The target is a DUF3310 domain-containing protein.

Target sequence: MAKTRVSSPPSVAAQPTDVVNHPTHYTAGGIECIDAIAAATTGLEGIEAACTANAIKYLWRWKRKNGPEDLRKARWYINHMLGDN

Starting minibinder sequence: SDEDDADDDDDEAEAEAAALLAAGGPFDPKIYVKLIMKLIKLLKKFLLKRPKGPKRKKLKKKIQNVLDLIEKMAMAAIKASS

Predicted starting complex, target first:
């Protein structure tokens, strides 16, 4: 298997690998990031769905990655959807 | 009171976040998630209902306010965990 394909990428795959077992950053408040993305994108298509998913991803992962930078990226995608860029 | 204009426009999540920040309290993931869920609800309303005129302006401001609180909570947590 040359690539990881499950749940899109393995840092978060379904198998009992230690890296994919629901990291704390992804389950804030008892809700997983993927579930928030699904709720947010229901009924959206194309660019709006992609921008929404990216914004939520950055708001969920900031503690694990580049905190302030992720927050700025989230705002950029939201402003883009609002037409404020 | 119109259901379209004032249906669930309460400020509970915003008020909780503002109070936590003002008190200098520790990061609360429940409040953070409430803000994100509120943001999602407002964004979907904006993108799917496509309001115009004053309703559009009010909705954009509310979205920005919720996002501001989300960022303030996250930044406070980053500073506290350094």
């Amino acid at each position: 298997m040359a690539k990881t394909r499950v749940s899109s990428p393995p840092s978060v795959a379904a198998q009992p690998t230690d890296v994919v077992n629901h990291p704390t950053h992804y389950t804030a408040g008892g809700i997983e990031c993927i579930d928030a993305i699904a709720a947010a994108t229901t009924g959206l298509e194309g660019i709006e769905a992609a921008c929404t998913a990216n914004a939520i991803k950055y708001l969920w992962r900031w503690k694990r990655k580049n905190g302030p930078e992720d927050l700025r990226k989230a705002r950029w995608y939201i402003n883009h959807m609002l037409g404020d860029n | 009171s119109d259901e379209d204009d004032a249906d669930d426009d309460d400020d509970e999540a915003e008020a909780e976040a503002a109070a936590l920040l003002a008190a200098g309290g520790p990061f609360d993931p429940k409040i953070y998630v409430k803000l994100i869920m509120k943001l999602i609800k407002l964004l979907k309303k904006f993108l799917l209902k496509r309001p115009k005129g004053p309703k559009r302006k009010k909705l954009k401001k509310k979205i920005q306010n919720v996002l501001d609180l989300i960022e303030k909570m996250a930044m406070a947590a980053i500073k506290a965990s350094s």

Every gain, loss or lack of change described here is a computational estimate, as is every structure.

The first candidate makes the replacement K44→R in binder helix 3, where the lysine hydrogen-bonds to the backbone of target A39 and T42 and rests against A40. Predicted affinity increases, and this becomes the running best. Arginine keeps those contacts and also bonds to the backbone of A40, probably because its broad guanidinium group can reach more carbonyls. Elsewhere, binder Q64 loses touch with target L82.

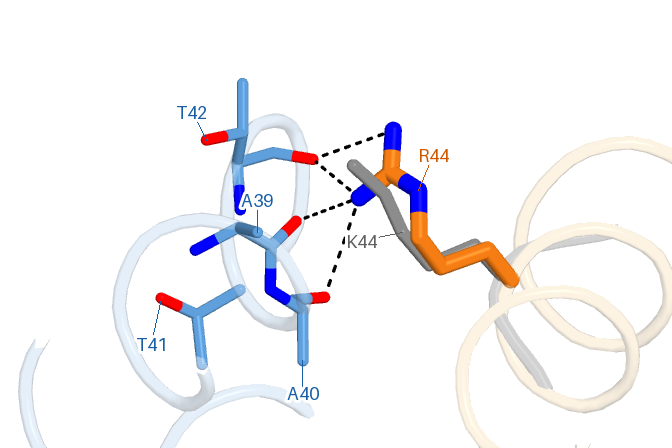
Binder K44→R beside target A39, A40, T41 and T42, with the old side chain gray, the new one orange and target residues blue. These views use one predicted model apiece and draw its polar contacts as dashes; the text goes by what most predictions agree on, which may be fewer bonds.

In binder helix 4, Q64→K replaces a glutamine that hydrogen-bonds to target R75 and N79. The change is predicted to be neutral and is not kept. Lysine instead lies against target L82 and forms a salt bridge with D84, apparently an even trade.

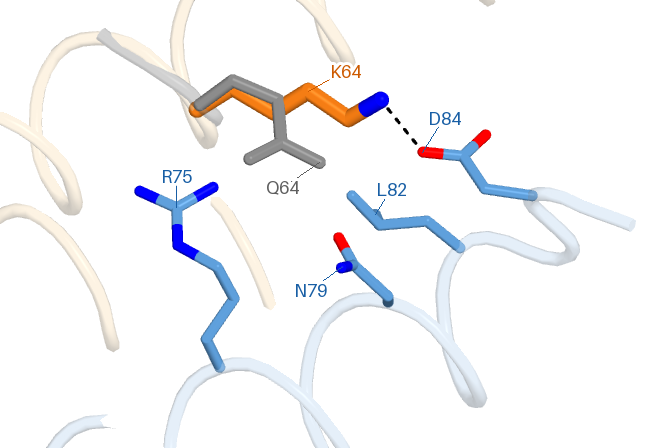
Binder Q64→K with target R75, N79, L82 and D84.

E71→I, also in helix 4, replaces a glutamate that forms a salt bridge with target R75. Predicted affinity holds steady, so the running best stands. Isoleucine leans on R75, and nonpolar contact may compensate for the lost charge pair, although several neighboring contacts also shift.

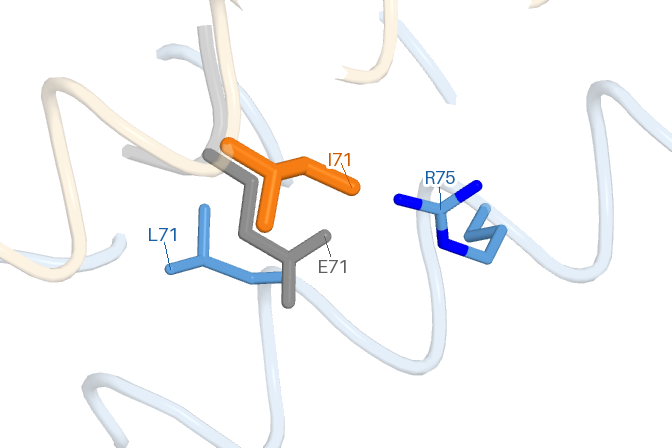
Binder E71→I with target L71 and R75.

V33→M lengthens a helix 3 side chain that touches target I31 and W60. By the model, this candidate is about as likely to bind as the running best, and it is set aside. Methionine retains target W60 and exchanges I31 for A28, with no evident net gain.

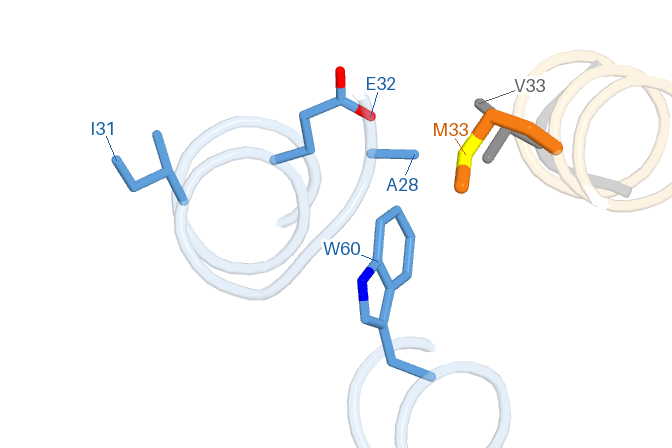
Binder V33→M with target A28, I31, E32 and W60.

The next candidate combines L39→I and L48→M in helix 3 with L67→F in helix 4. Binder L39 touches target I78, L48 touches target L44, and L67 lies against target R75 and I78. Predicted affinity decreases, and the leucines stay. The phenylalanine adds target L59 and A74, but binder I39 and M48 only graze the target. Looser packing along helix 3 may outweigh the ring's added reach, though the effects cannot be separated.

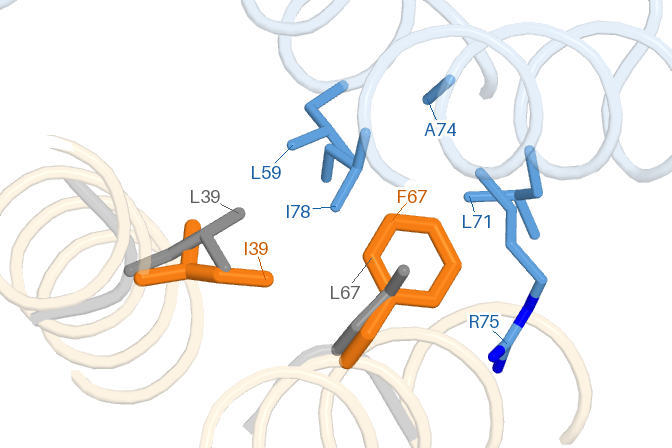
Binder L67→F and L39→I with target L59, L71, A74, R75 and I78.

V33→M, Q64→K and E71→I now come together, replacing the valine against target I31 and W60, the glutamine bonded to target R75 and N79, and the glutamate paired with R75. The combination is predicted to be beneficial, and all three join R44 in the running best. Binder M33 meets target Y26 and W60, K64 lies on target L82 and pairs with D84, and I71 rests on target R75. Binder L48 also gains target G43. Each replacement is neutral alone, so small advantages may be adding up.

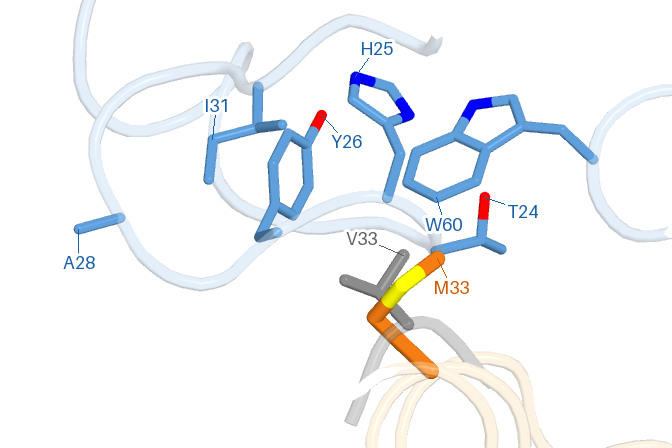
Binder V33→M with target Y26, A28, I31, W60 and nearby residues.

R44→W puts an indole in place of the arginine bonded to the backbone of target A39, A40 and T42. The model makes this candidate less likely to bind, and arginine stays. Tryptophan retains only the bond to T42. Losing the other backbone bonds is the likely cost, despite a new salt bridge between binder R50 and target E48.

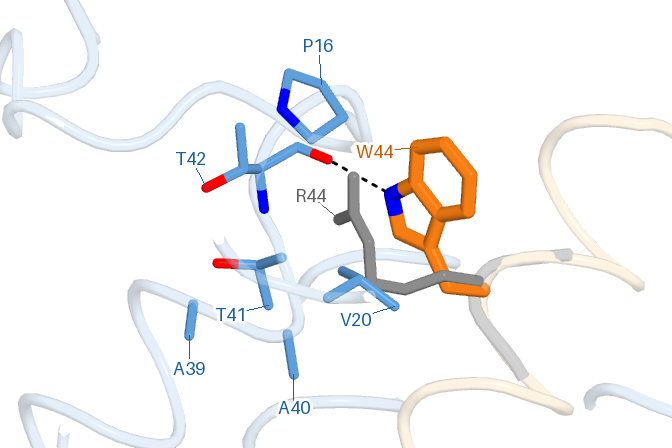
Binder R44→W with target residues including A39, A40, T41 and T42.

Another candidate carries M33→Y, L67→E and M75→L. Beforehand, binder M33 touches target Y26 and W60, L67 touches target R75 and I78, and M75, in helix 4, touches target P68 and L71. The set is predicted to be deleterious and is dropped. Tyrosine finds no stable contact, whereas the other positions keep their partners and glutamate adds a salt bridge to target R75. The lost contact with W60 could be responsible, as could a charge placed beside nonpolar target I78.

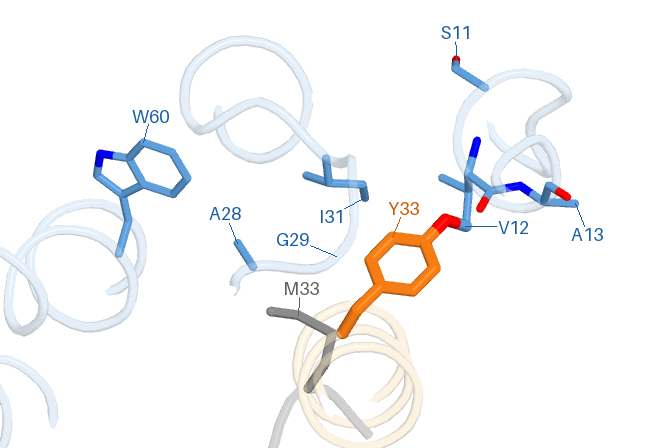
Binder M33→Y with target residues including A28, G29, I31 and W60.

P29→H and L47→R in helix 3 are tried with K60→Y in helix 4. The proline brushes target P23 and T24, and the leucine sits among target L44, E48 and M81. The lysine bonds to the backbone of target L82 and pairs with D84. Predicted affinity decreases, leaving the running best unchanged. Histidine has no lasting partner, arginine pairs with target E48 and bonds to the M81 backbone but leaves L44, and tyrosine makes a hydrogen bond to target D84 in place of the salt bridge. The new polar contacts may not repay the lost hydrophobic packing and lysine interactions.

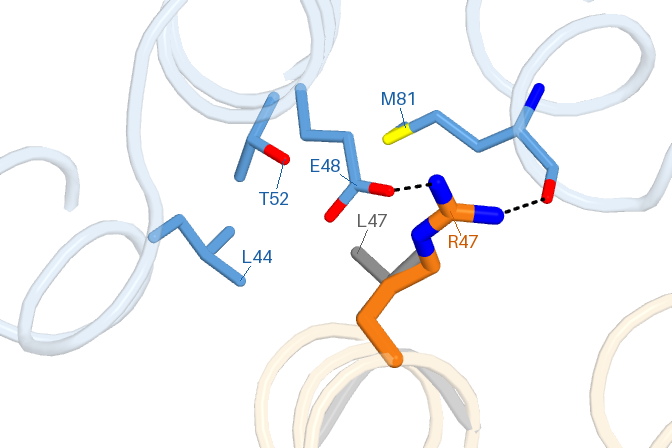
Binder L47→R with target L44, E48, T52 and M81.

I70→A shortens a helix 4 residue that only skims target L59. This candidate is more likely to bind, by the model, and becomes the running best. Alanine makes no steady target contact, while binder M33 picks up target I31. The local contacts do not explain the gain, though alanine's preference for helices or its smaller bulk might help the binder settle.

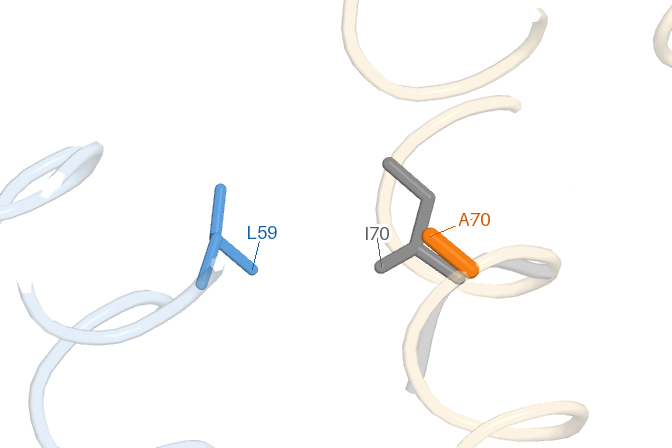
Binder I70→A with target L59.

M33→I, K45→R and I71→T come next. Binder M33 touches target I31 and W60, K45 in helix 3 has no regular target partner, and I71 touches target L71 and R75. Together they are predicted to be neutral, and none is kept. Isoleucine preserves the methionine's contacts, arginine stays unengaged, and threonine hydrogen-bonds to target R75, which may offset the packing it gives up.

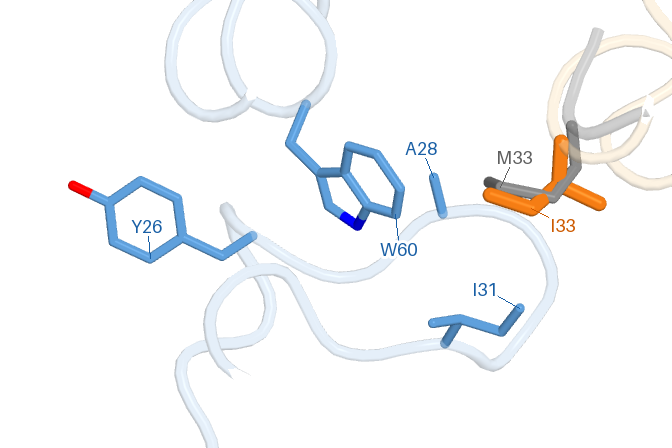
Binder M33→I with target Y26, A28, I31 and W60.

L48→W enlarges the helix 3 residue that rests on target L44. The replacement is predicted to be deleterious, so leucine remains. Tryptophan touches target G43 as well as L44, and binder L43 gains target I78. These added contacts do not account for the loss; the bulky ring may simply fit this target loop poorly.

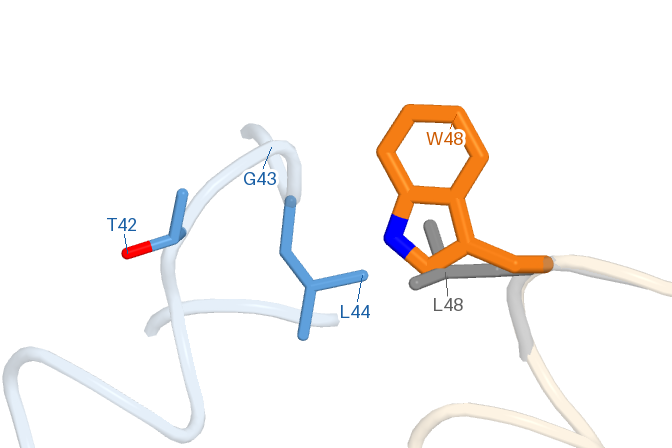
Binder L48→W with target T42, G43 and L44.

A further candidate joins L48→Y to the helix 4 replacements L67→A and I78→T. Binder L48 meets target L44, L67 meets target R75 and I78, and the binder's own I78 meets target W62, G67 and P68. Predicted affinity decreases sharply, and the set is discarded. Tyrosine touches target G43 instead of L44, alanine loses target R75, and threonine keeps the same partners with a more polar side chain. Binder L39 also loses target I78, and binder I71 loses target L71. Thinner hydrophobic contact across several sites is a plausible cause, but no single replacement can be blamed.

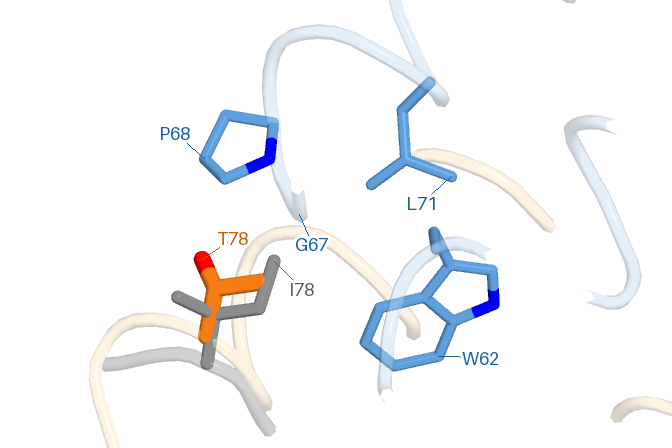
Binder I78→T with target W62, G67, P68 and L71.

D68→N removes the charge from a helix 4 aspartate that forms a salt bridge with target R75. Predicted affinity is essentially unchanged, and aspartate is retained. Asparagine hydrogen-bonds to the same arginine, suggesting that an uncharged polar partner is enough here.

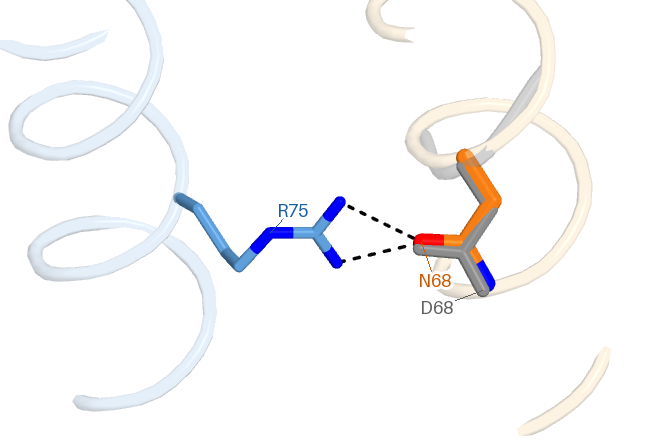
Binder D68→N with target R75.

F46→W exchanges the helix 3 ring lying against target L82 for a larger one. By the model, binding is neither more nor less likely, and phenylalanine stays. Tryptophan keeps L82 and bonds to the backbone of target M81, while binder L43 gains target I78. The new bond may do little more than replace one with water.

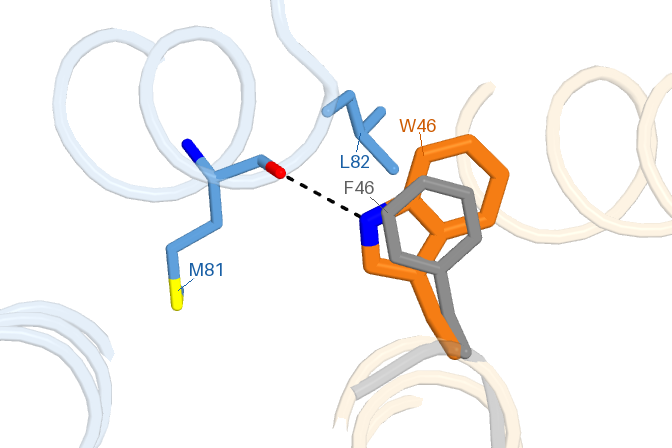
Binder F46→W with target M81 and L82.

L43→I changes the branching of a helix 3 side chain that touches target M81. The effect is predicted to be neutral, and the running best stands. Isoleucine reaches target I78 as well as M81, but binder L39 loses its contact with that same I78, so the packing seems merely redistributed.

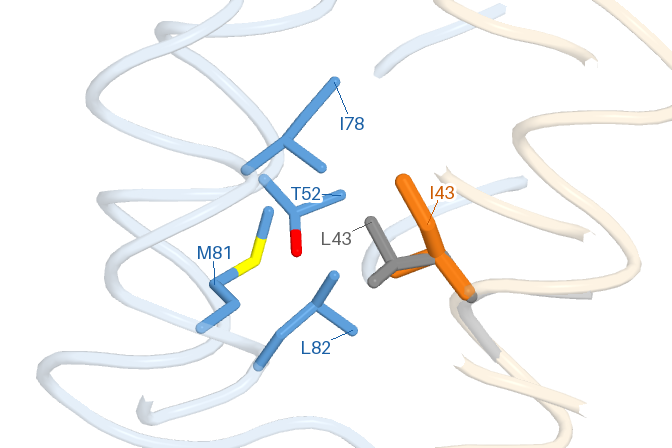
Binder L43→I with target T52, I78, M81 and L82.

The best design overall carries V33→M, K44→R, Q64→K, I70→A and E71→I. By the model, it is far more likely to bind than the starting design, and its interface is predicted with confidence.

Final sequence: SDEDDADDDDDEAEAEAAALLAAGGPFDPKIYMKLIMKLIKLLRKFLLKRPKGPKRKKLKKKIKNVLDLAIKMAMAAIKASS

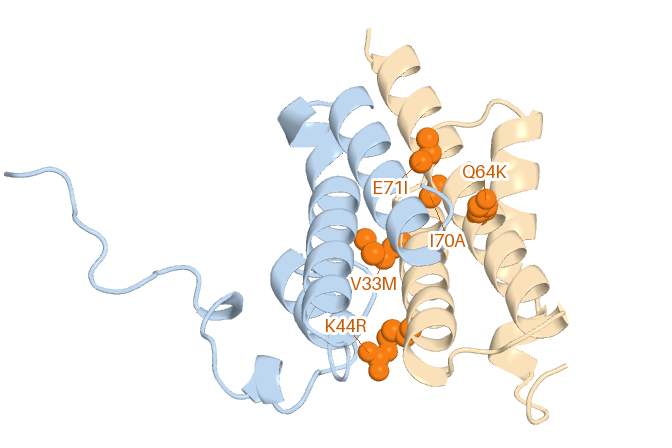
The whole final complex, with the target pale blue, the binder pale orange and side chains that differ from the start as orange spheres.

The predictions favor a broad hydrophobic face on binder helices 3 and 4, bordered by polar contacts. Binder L39, L43, F46, I63 and L67 cover target I78, M81 and L82, while binder L47 and L48 cover target L44. Binder M33 and I36 meet target W60, and binder F27, Y32, A74, A77 and I78 surround target W62, although many of these positions are untested. Among the polar contacts, arginine is preferred over lysine or tryptophan at binder position 44, facing the backbone of target A39, A40 and T42. Lysines at binder 60 and 64 complement target D84, with K64 showing a predicted benefit only alongside M33 and I71. Alanine is favored over isoleucine at binder 70.

There is room for different aliphatic side chains or methionine at binder 33, isoleucine at 43, tryptophan at 46, and uncharged partners for target R75 at 68 and 71. The predictions argue against tryptophan at binder 44 or 48. Less directly, since the evidence comes from combined replacements, they also discourage tyrosine at binder 33 or 60, threonine at 78, and giving up the leucines at 47, 48 and 67, even when the substitute makes additional contacts.